Student: The target is a DUF2795 domain-containing protein from Paraburkholderia.

Target sequence: MTASAIPGESIDLQIADLLSEVQFPTNKDALVDAAREAGASNEVLSMLDGMPEQDYVDIASVTRLLGSNYGPGLAG

Starting nanobody: QVQLVESGGALVQPGGSLRLSCAASGRTSGILAVRWYRQAPGKEREWVAYINLDDGETLYEDSVKGRFTISRDDARNTVYLQMNSLKPEDTAVYYCAALQGLPDRFKKYWGQGTQVTVSS

This is the structural model for those sequences.
């Protein structure tokens, strides 16, 4: 079930929310498509569209590239 | 995994108040944020309120600002939505959703929803 974007939510959490819907391995086009269907902000869409065209085998490969604070191994 | 159970929905008159609860159970470590949504008949689900469980930041959709307050009780693994000055337009099924960070993925969980009806 797709949730609407939350105005003012940090980009890190917006990315984490998107990635919760993604099955790995994945690629840029699939991430952009998923984000667009989920109603992601233009900022998130732009960040995803700027990613290298390659296979992303795990969530860390994406979060490391985007500089997210909520990558694998988060405090919990 | 994580189970979310909403409660507190009821029939209430305009101007009334309700407090909804979103209780989390299971492996609840790593929950980053909790969000409330609502869905009225024939409408798309819309976001209502949000709390960041790391820093406590809260955000509200414009139509509920000043009337709704989201809060947390970490000891009970529960997030609350206090709804004051209720209007017929607030009638909807209210859902909570939690976003969890795990070592290898993010997971999102939804509750089953609780019905709020505001009517004379």
């Amino acid at each position: 079930m797709t949730a609407s974007a939350i105005p003012g939510e940090s980009i890190d959490l917006q990315i984490a929310d998107l990635l919760s819907e993604v099955q790995f391995p994945t690629n840029k086009d699939a991430l952009v498509d998923a984000a667009r269907e989920a109603g992601a902000s233009n900022e998130v869409l732009s960040m995803l569209d700027g990613m290298p065209e390659q296979d992303y085998v795990d969530i860390a490969s994406v979060t490391r590239l985007l500089g997210s604070n909520y990558g694998p191994g988060l405090a919990g | 995994q994580v189970q979310l159970v909403e409660s507190g929905g009821a029939l209430v008159q305009p101007g009334g108040s309700l407090r909804l609860s979103c209780a989390a159970s299971g492996r609840t470590s790593g929950i980053l944020a909790v969000r409330w949504y609502r869905q009225a008949p024939g409408k798309e689900r819309e976001w209502v309120a949000y709390i960041n469980l790391d820093d406590g930041e809260t955000l509200y959709e414009d139509s509920v600002k000043g009337r709704f307050t989201i809060s947390r009780d970490d000891a009970r693994n529960t997030v609350y939505l206090q709804m004051n000055s209720l209007k017929p337009e607030d009638t909807a099924v209210y859902y909570c959703a939690a976003l969890q960070g795990l070592p290898d993925r993010f997971k999102k969980y939804w509750g089953q929803g609780t019905q709020v009806t505001v009517s004379s």

Tutor: All structures and binding effects here are computed by a model, not measured.

Student: Numbering sequentially along each chain, what does the binder swap R35K do?

Tutor: Predicted binding is improved, and this mutant becomes the parent sequence. In CDR1, Lys35 keeps the salt bridges that arginine makes with target Glu9 and Asp17, and still rests against Ile6. The charge is the same, so the smaller lysine may simply fit this acidic spot better.

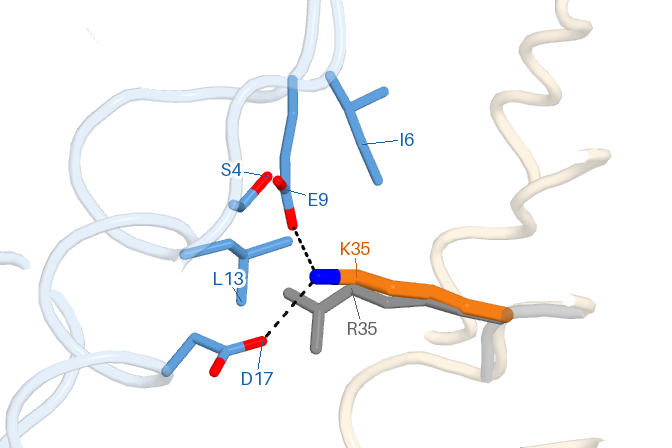
R35K, with the old side chain in gray, the new one in orange, and target residues including Ile6, Glu9 and Asp17 in blue. Here and below, any dashes link polar atoms that lie close in one sampled model; some don't hold up in repeat predictions, and the text doesn't count them.

Student: What about D54I, in CDR2?

Tutor: Predicted binding is essentially unchanged, so the parent sequence keeps Asp54. Aspartate and isoleucine both just graze target Tyr70, which may be why trading a charge for a hydrocarbon matters so little.

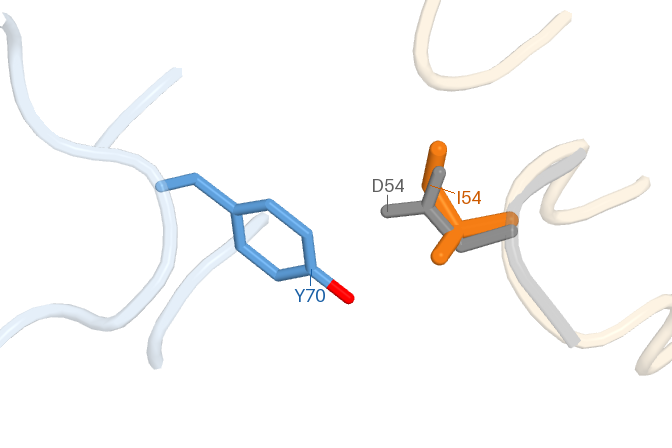
D54I beside target Tyr70.

Student: And E57S together with K108N?

Tutor: Computed binding goes down sharply, and neither swap is kept. Binder Glu57 in CDR2 only brushes target Gly8, whereas Lys108 in CDR3 forms salt bridges with target Asp17 and Glu21. The mutant cannot be placed reliably on the target. Losing the positive charge is the likelier cause, though this pair doesn't isolate it.

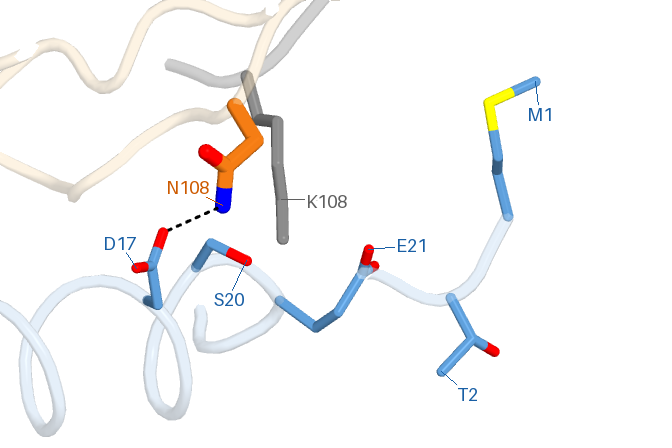
K108N with target Asp17, Ser20 and Glu21.

Student: How does K108Y fare alone?

Tutor: It is far inferior by the score, so Lys108 stays. There is no trustworthy bound structure to inspect, but tyrosine, like asparagine, cannot form salt bridges with target Asp17 and Glu21. That suggests this acidic patch needs a positive partner.

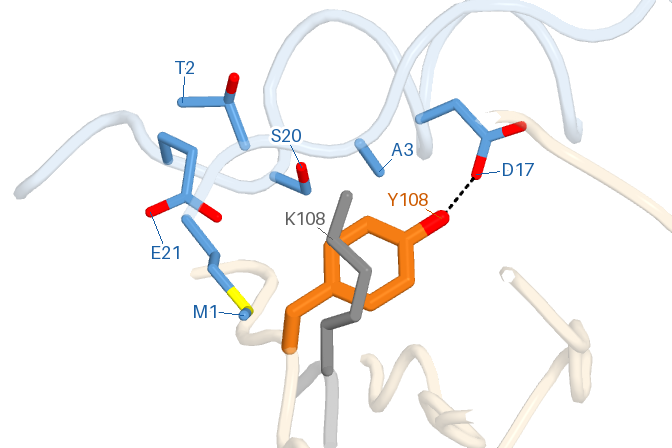
K108Y near target Asp17, Ser20 and Glu21.

Student: Suppose L32V in CDR1 is combined with P103D and K107A in CDR3.

Tutor: Predicted binding is reduced, and the parent sequence stands. Binder Leu32 lies against target Leu13 and Tyr70, while the shorter valine hardly reaches Leu13. The faint contacts of binder Pro103 with target Pro72 and Gly73, and of binder Lys107 with target Ser20, disappear. The nanobody also shifts, so its Phe106 loses target Leu19 and Tyr70, and its Lys108 loses the salt bridge to Glu21. Any of the swaps could contribute.

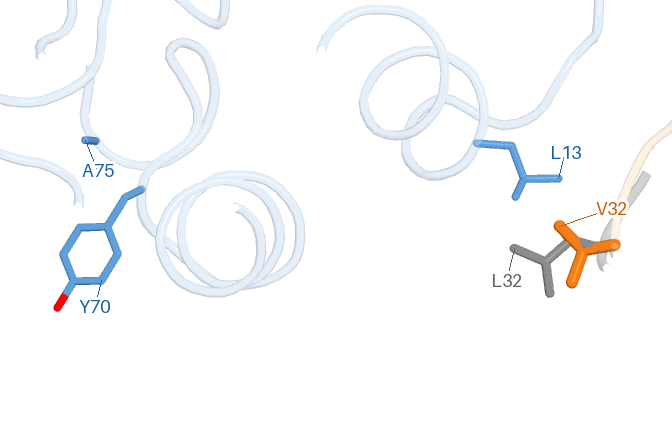
L32V with target Leu13, Tyr70 and Ala75.

Student: What happens with A33V and G101L?

Tutor: Computed binding goes up, and both join the parent sequence. In CDR1, Val33 settles against target Leu13, which alanine only skims. In CDR3, Gly101 has a glancing contact with target Ala75, whereas leucine lies along target Gly71 and Gly76. Binder Tyr50 loses its contact with Leu13. The larger nonpolar side chains plausibly fill spare room, but the credit can't be divided between them.

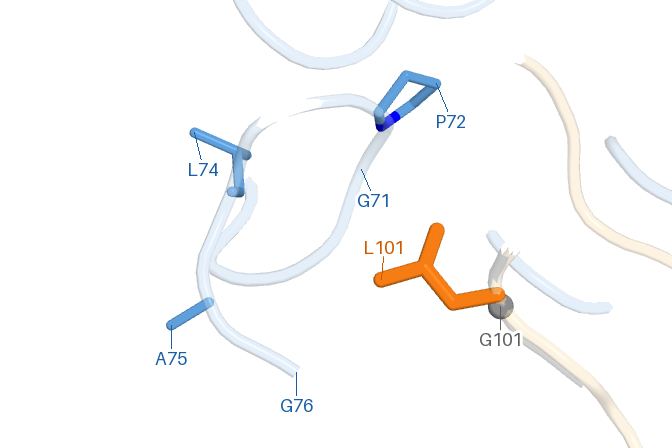
G101L alongside target Gly71, Pro72, Ala75 and Gly76.

Student: What is the effect of F106L, in CDR3?

Tutor: Predicted binding is greatly reduced, so the swap is dropped. Binder Phe106 nestles among target Ala16, Leu19, Ser20, Ile59, Tyr70 and Gly71, where helices meet a loop. With leucine, no dependable complex emerges. Being hydrophobic is apparently not enough, and the site probably needs the breadth of an aromatic ring.

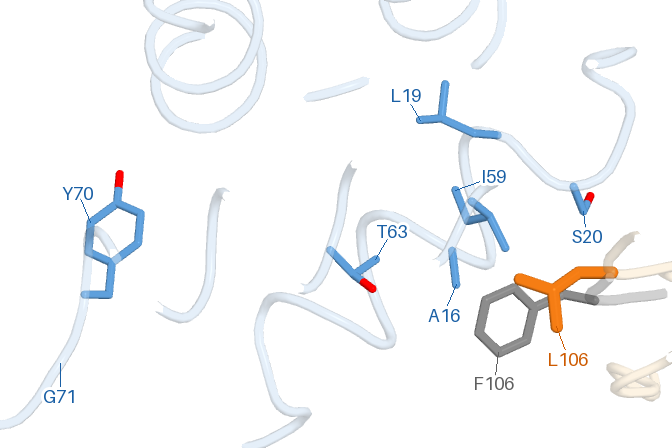
F106L among target Ala16, Leu19, Ser20, Ile59 and Tyr70.

Student: And the mutant with L59T, L99N and L102F?

Tutor: By the score it is far inferior, and it is set aside. In the parent sequence, Leu59 of CDR2 meets target Gly8 and Glu9. In CDR3, Leu99 sits against target Ala16 and Asp17, and Leu102 brushes target Pro72. The mutant's placement is too uncertain to give new contacts. Making the well-seated leucines polar may be the trouble, but no swap is isolated.

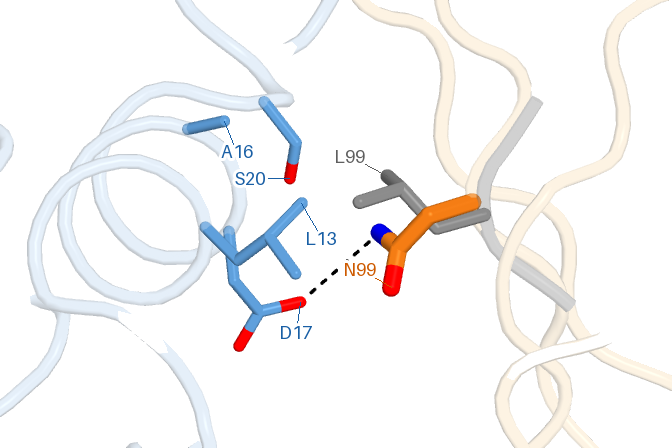
L99N with target Leu13, Ala16, Asp17 and Ser20.

Student: What does L99W do by itself?

Tutor: Computed binding goes down steeply, and Leu99 is retained. Leucine fits against the target helix at Ala16 and Asp17, while tryptophan yields no credible bound arrangement. I would infer that there is too little room for so large a side chain.

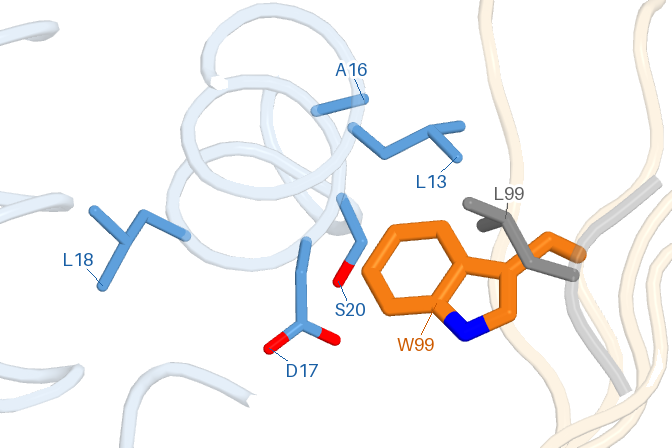
L99W beside target Leu13, Ala16 and Asp17.

Student: How about K35R with L101K?

Tutor: That pair is inferior by the score and isn't carried forward. Binder Arg35 keeps the salt bridges to target Glu9 and Asp17. Lys101 gives up leucine's contacts with target Gly71 and Gly76, instead leaning on Tyr70 and hydrogen bonding to its backbone. Binder Tyr37 and Tyr50 gain contacts with target Ala3 and Leu13 respectively, but binder Asp54 loses a hydrogen bond it now makes to Tyr70 in the parent sequence. Undoing R35K probably explains some of the drop.

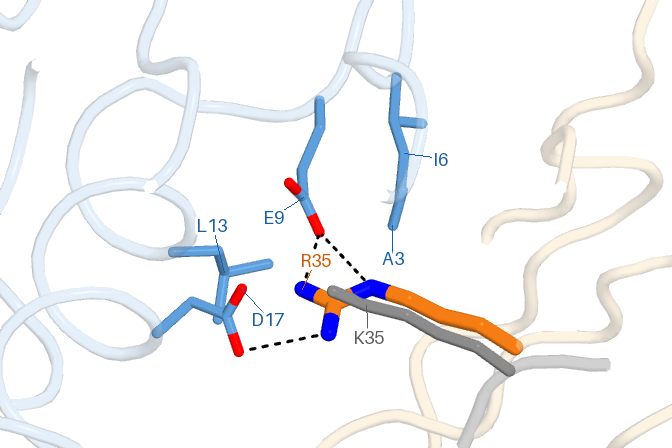
K35R with target Ile6, Glu9 and Asp17.

Student: And if K35R comes with D54I and L101V?

Tutor: Predicted binding is much reduced, so the parent sequence holds. Arg35 again preserves the salt bridges, but Ile54 loses aspartate's hydrogen bond and contact with target Tyr70, and Val101 scarcely reaches target Gly71. Binder Leu32 and Leu59 part from target Leu13 and Glu9 respectively, although contacts appear at target Ala3 and Thr63. A looser hold on the loop around Tyr70 may add to the cost of arginine.

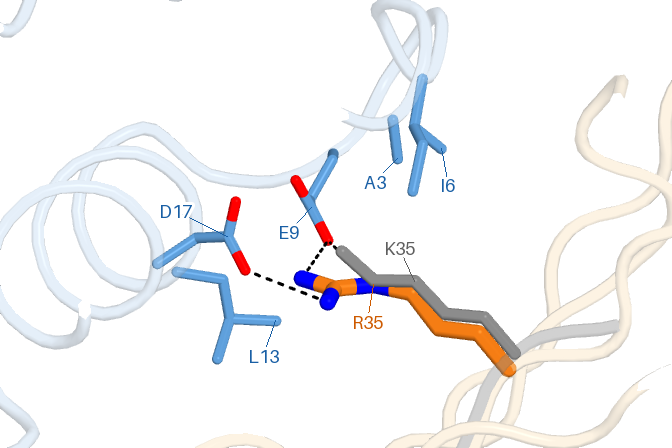
K35R near target Ala3, Ile6, Glu9 and Asp17.

Student: What comes of L32V plus L101Q?

Tutor: Computed binding goes down, and both leucines stay. Neither new side chain keeps a lasting contact, whereas Leu32 reaches target Leu13 and Tyr70, and Leu101 reaches target Gly71 and Gly76. Binder Leu59 gains target Ile6, but binder Phe106 loses Tyr70 and Gly71, and Asp54 loses its hydrogen bond. Between them, the leucines may help hold that target loop in place.

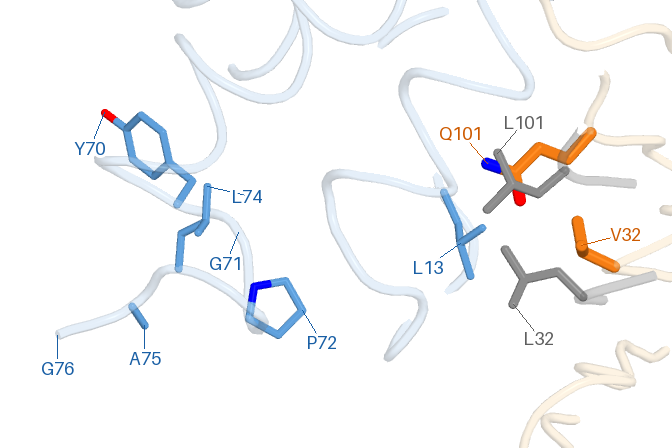
L101Q and L32V with target Leu13, Tyr70, Gly71 and Gly76.

Student: What does Y50V do in CDR2?

Tutor: It leaves predicted binding about the same, and Tyr50 remains. Tyrosine contacts target Glu9, while valine contacts Ile6. Binder Leu32 and Val33 lose target Leu13, and binder Phe106 loses Gly71. The contacts don't explain why those losses cost so little.

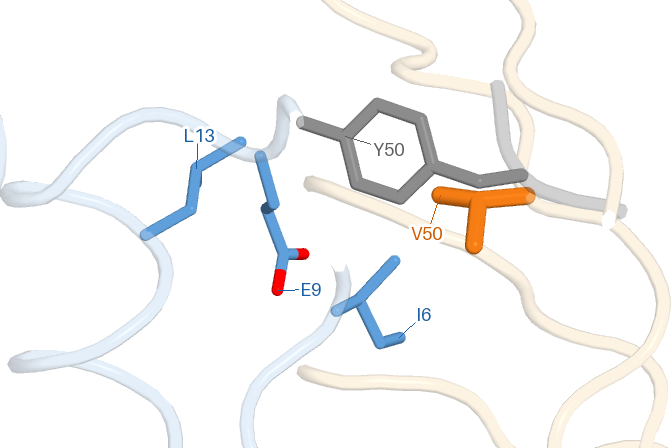
Y50V with target Ile6, Glu9 and Leu13.

Student: And L32R combined with K35F?

Tutor: This mutant is inferior by the score and is discarded. The nanobody is modelled in a different position, with Arg32 hydrogen bonding to the backbone of target Gly50 and Met51, and Phe35 against target Ser46 and Met47. Putting a charge beside target Leu13 and Tyr70 while removing the partner of Glu9 and Asp17 probably spoils the match to the original site.

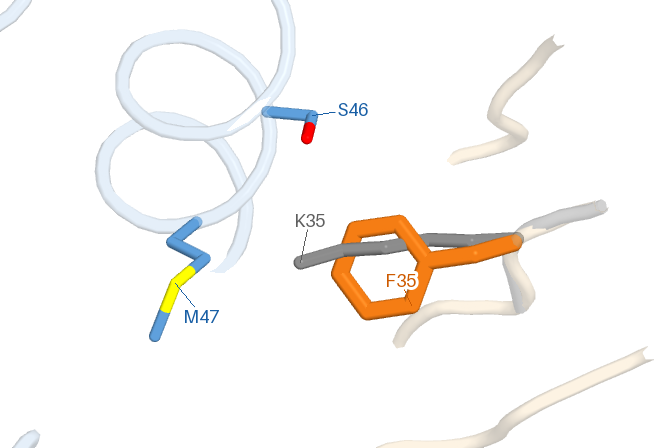
K35F with target Ser46 and Met47, the old binder overlaid on the new pose.

Student: What about D54I, R105G and F106Y together?

Tutor: Predicted binding is improved, and all three enter the parent sequence. Tyr106 occupies phenylalanine's site, trading contact with target Gly71 for Thr63 and adding a hydrogen bond to the backbone of Tyr70. Binder Ile54 rests against Tyr70 without aspartate's hydrogen bond, while binder Asn52 gains one to that residue. In CDR3, Gly105, like arginine, only skims target Ile59 and Pro72. A ring that can also hydrogen bond is an appealing explanation, but F106Y is not tested alone.

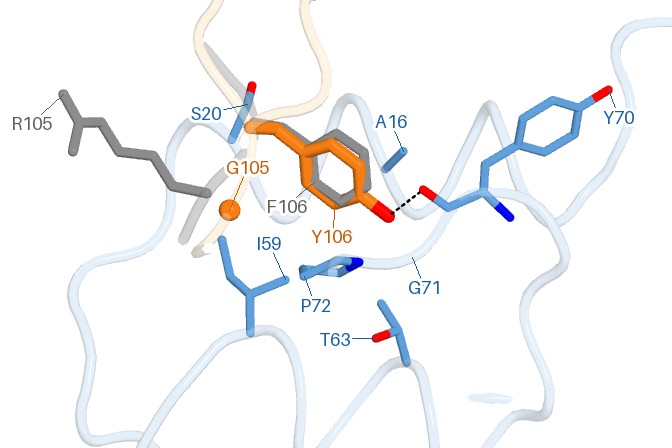
F106Y and R105G among target Ala16, Ile59, Thr63, Tyr70 and Pro72.

Student: How does a mutant with N52I, D55W and Y106R compare?

Tutor: It is far inferior by the score, so nothing is adopted. In the parent sequence, Asn52 and Tyr106 both hydrogen bond to target Tyr70, which Asp55 of CDR2 only grazes. No convincing complex is predicted for the mutant. Isoleucine's side chain cannot hydrogen bond, and arginine brings a charge to a largely nonpolar site, so either could hurt, as could tryptophan's bulk.

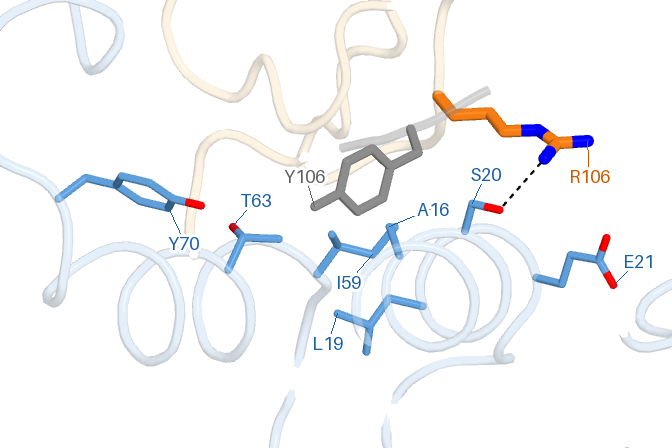
Y106R with target Ala16, Leu19, Ile59 and Tyr70.

Student: What about L32F alone?

Tutor: Computed binding goes down a long way, and Leu32 is kept. Phenylalanine meets target Ala16 instead of Leu13 and Tyr70. Binder Leu59 also loses target Glu9, and binder Lys108 no longer lies snugly against Asp17. The ring seems to be a poor shape for leucine's space, disturbing contacts farther away.

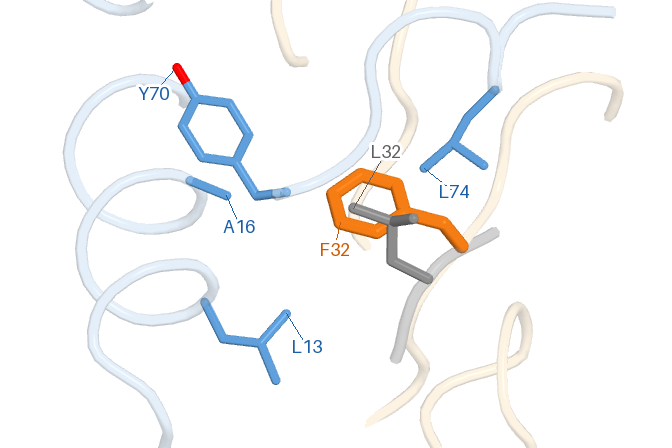
L32F near target Leu13, Ala16 and Tyr70.

Student: And K35R with L101E and Y106F?

Tutor: Predicted binding is strongly reduced, leaving the parent sequence as it is. Arg35 retains the salt bridges, but Glu101 only brushes target Tyr70, where leucine now lies along Tyr70, Gly71 and Pro72. Phe106 lacks tyrosine's hydrogen bond and loses target Leu19, Ile59 and Thr63. Binder Leu32, Asn52 and Ile54 all let go of Tyr70 too. Losing that cluster probably matters, though each swap's share is unknown.

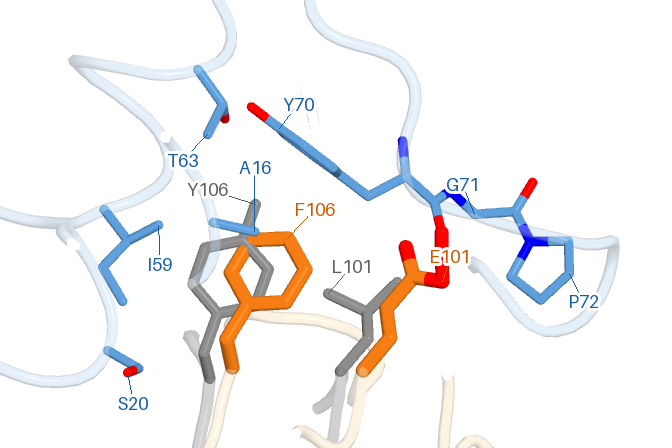
Y106F and L101E with target Ile59, Thr63, Tyr70, Gly71 and Pro72.

Student: Which design comes out best overall?

Tutor: The one carrying A33V, R35K, D54I, G101L, R105G and F106Y. It is far superior to the start by the score, and its interface is predicted with moderate confidence.

Final sequence: QVQLVESGGALVQPGGSLRLSCAASGRTSGILVVKWYRQAPGKEREWVAYINLIDGETLYEDSVKGRFTISRDDARNTVYLQMNSLKPEDTAVYYCAALQLLPDGYKKYWGQGTQVTVSS

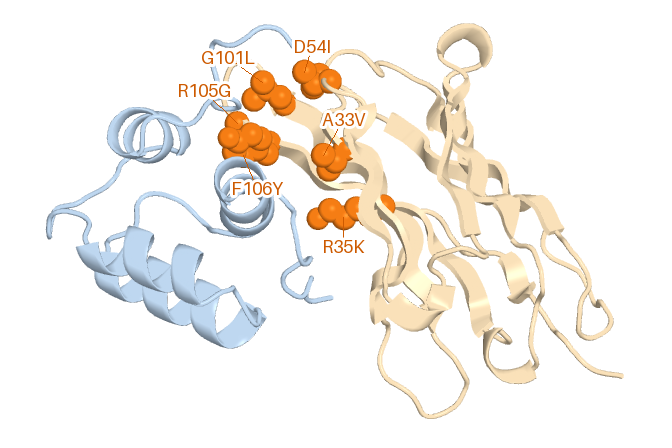
The whole final complex, with the target in pale blue, the binder in pale orange, and side chains that differ from the start as orange spheres.

Student: So what does this target want from a binder?

Tutor: The predictions favor positive charges facing its acidic residues: binder Lys35, in preference to arginine, for target Glu9 and Asp17, and binder Lys108 for Asp17 and Glu21. They favor an aromatic ring at binder position 106, tyrosine in the best design, among target Ala16, Leu19, Ile59 and Tyr70.

Around these, they favor aliphatic side chains of the proper size: Leu32 against target Leu13 and Tyr70, Leu99 against target Ala16 and Asp17, and, judged as a pair, Val33 on target Leu13 with Leu101 along the loop from Tyr70 onward. Binder Asn52 and Ile54 also engage Tyr70, although position 54, like 50, tolerates the single swap tried.

The changes to avoid are removing those lysine charges, replacing the ring at 106 with a nonaromatic side chain, and putting bulky aromatics at 32 or 99. Shorter or polar replacements for the interface leucines also look unfavorable, though that evidence comes only from combined swaps.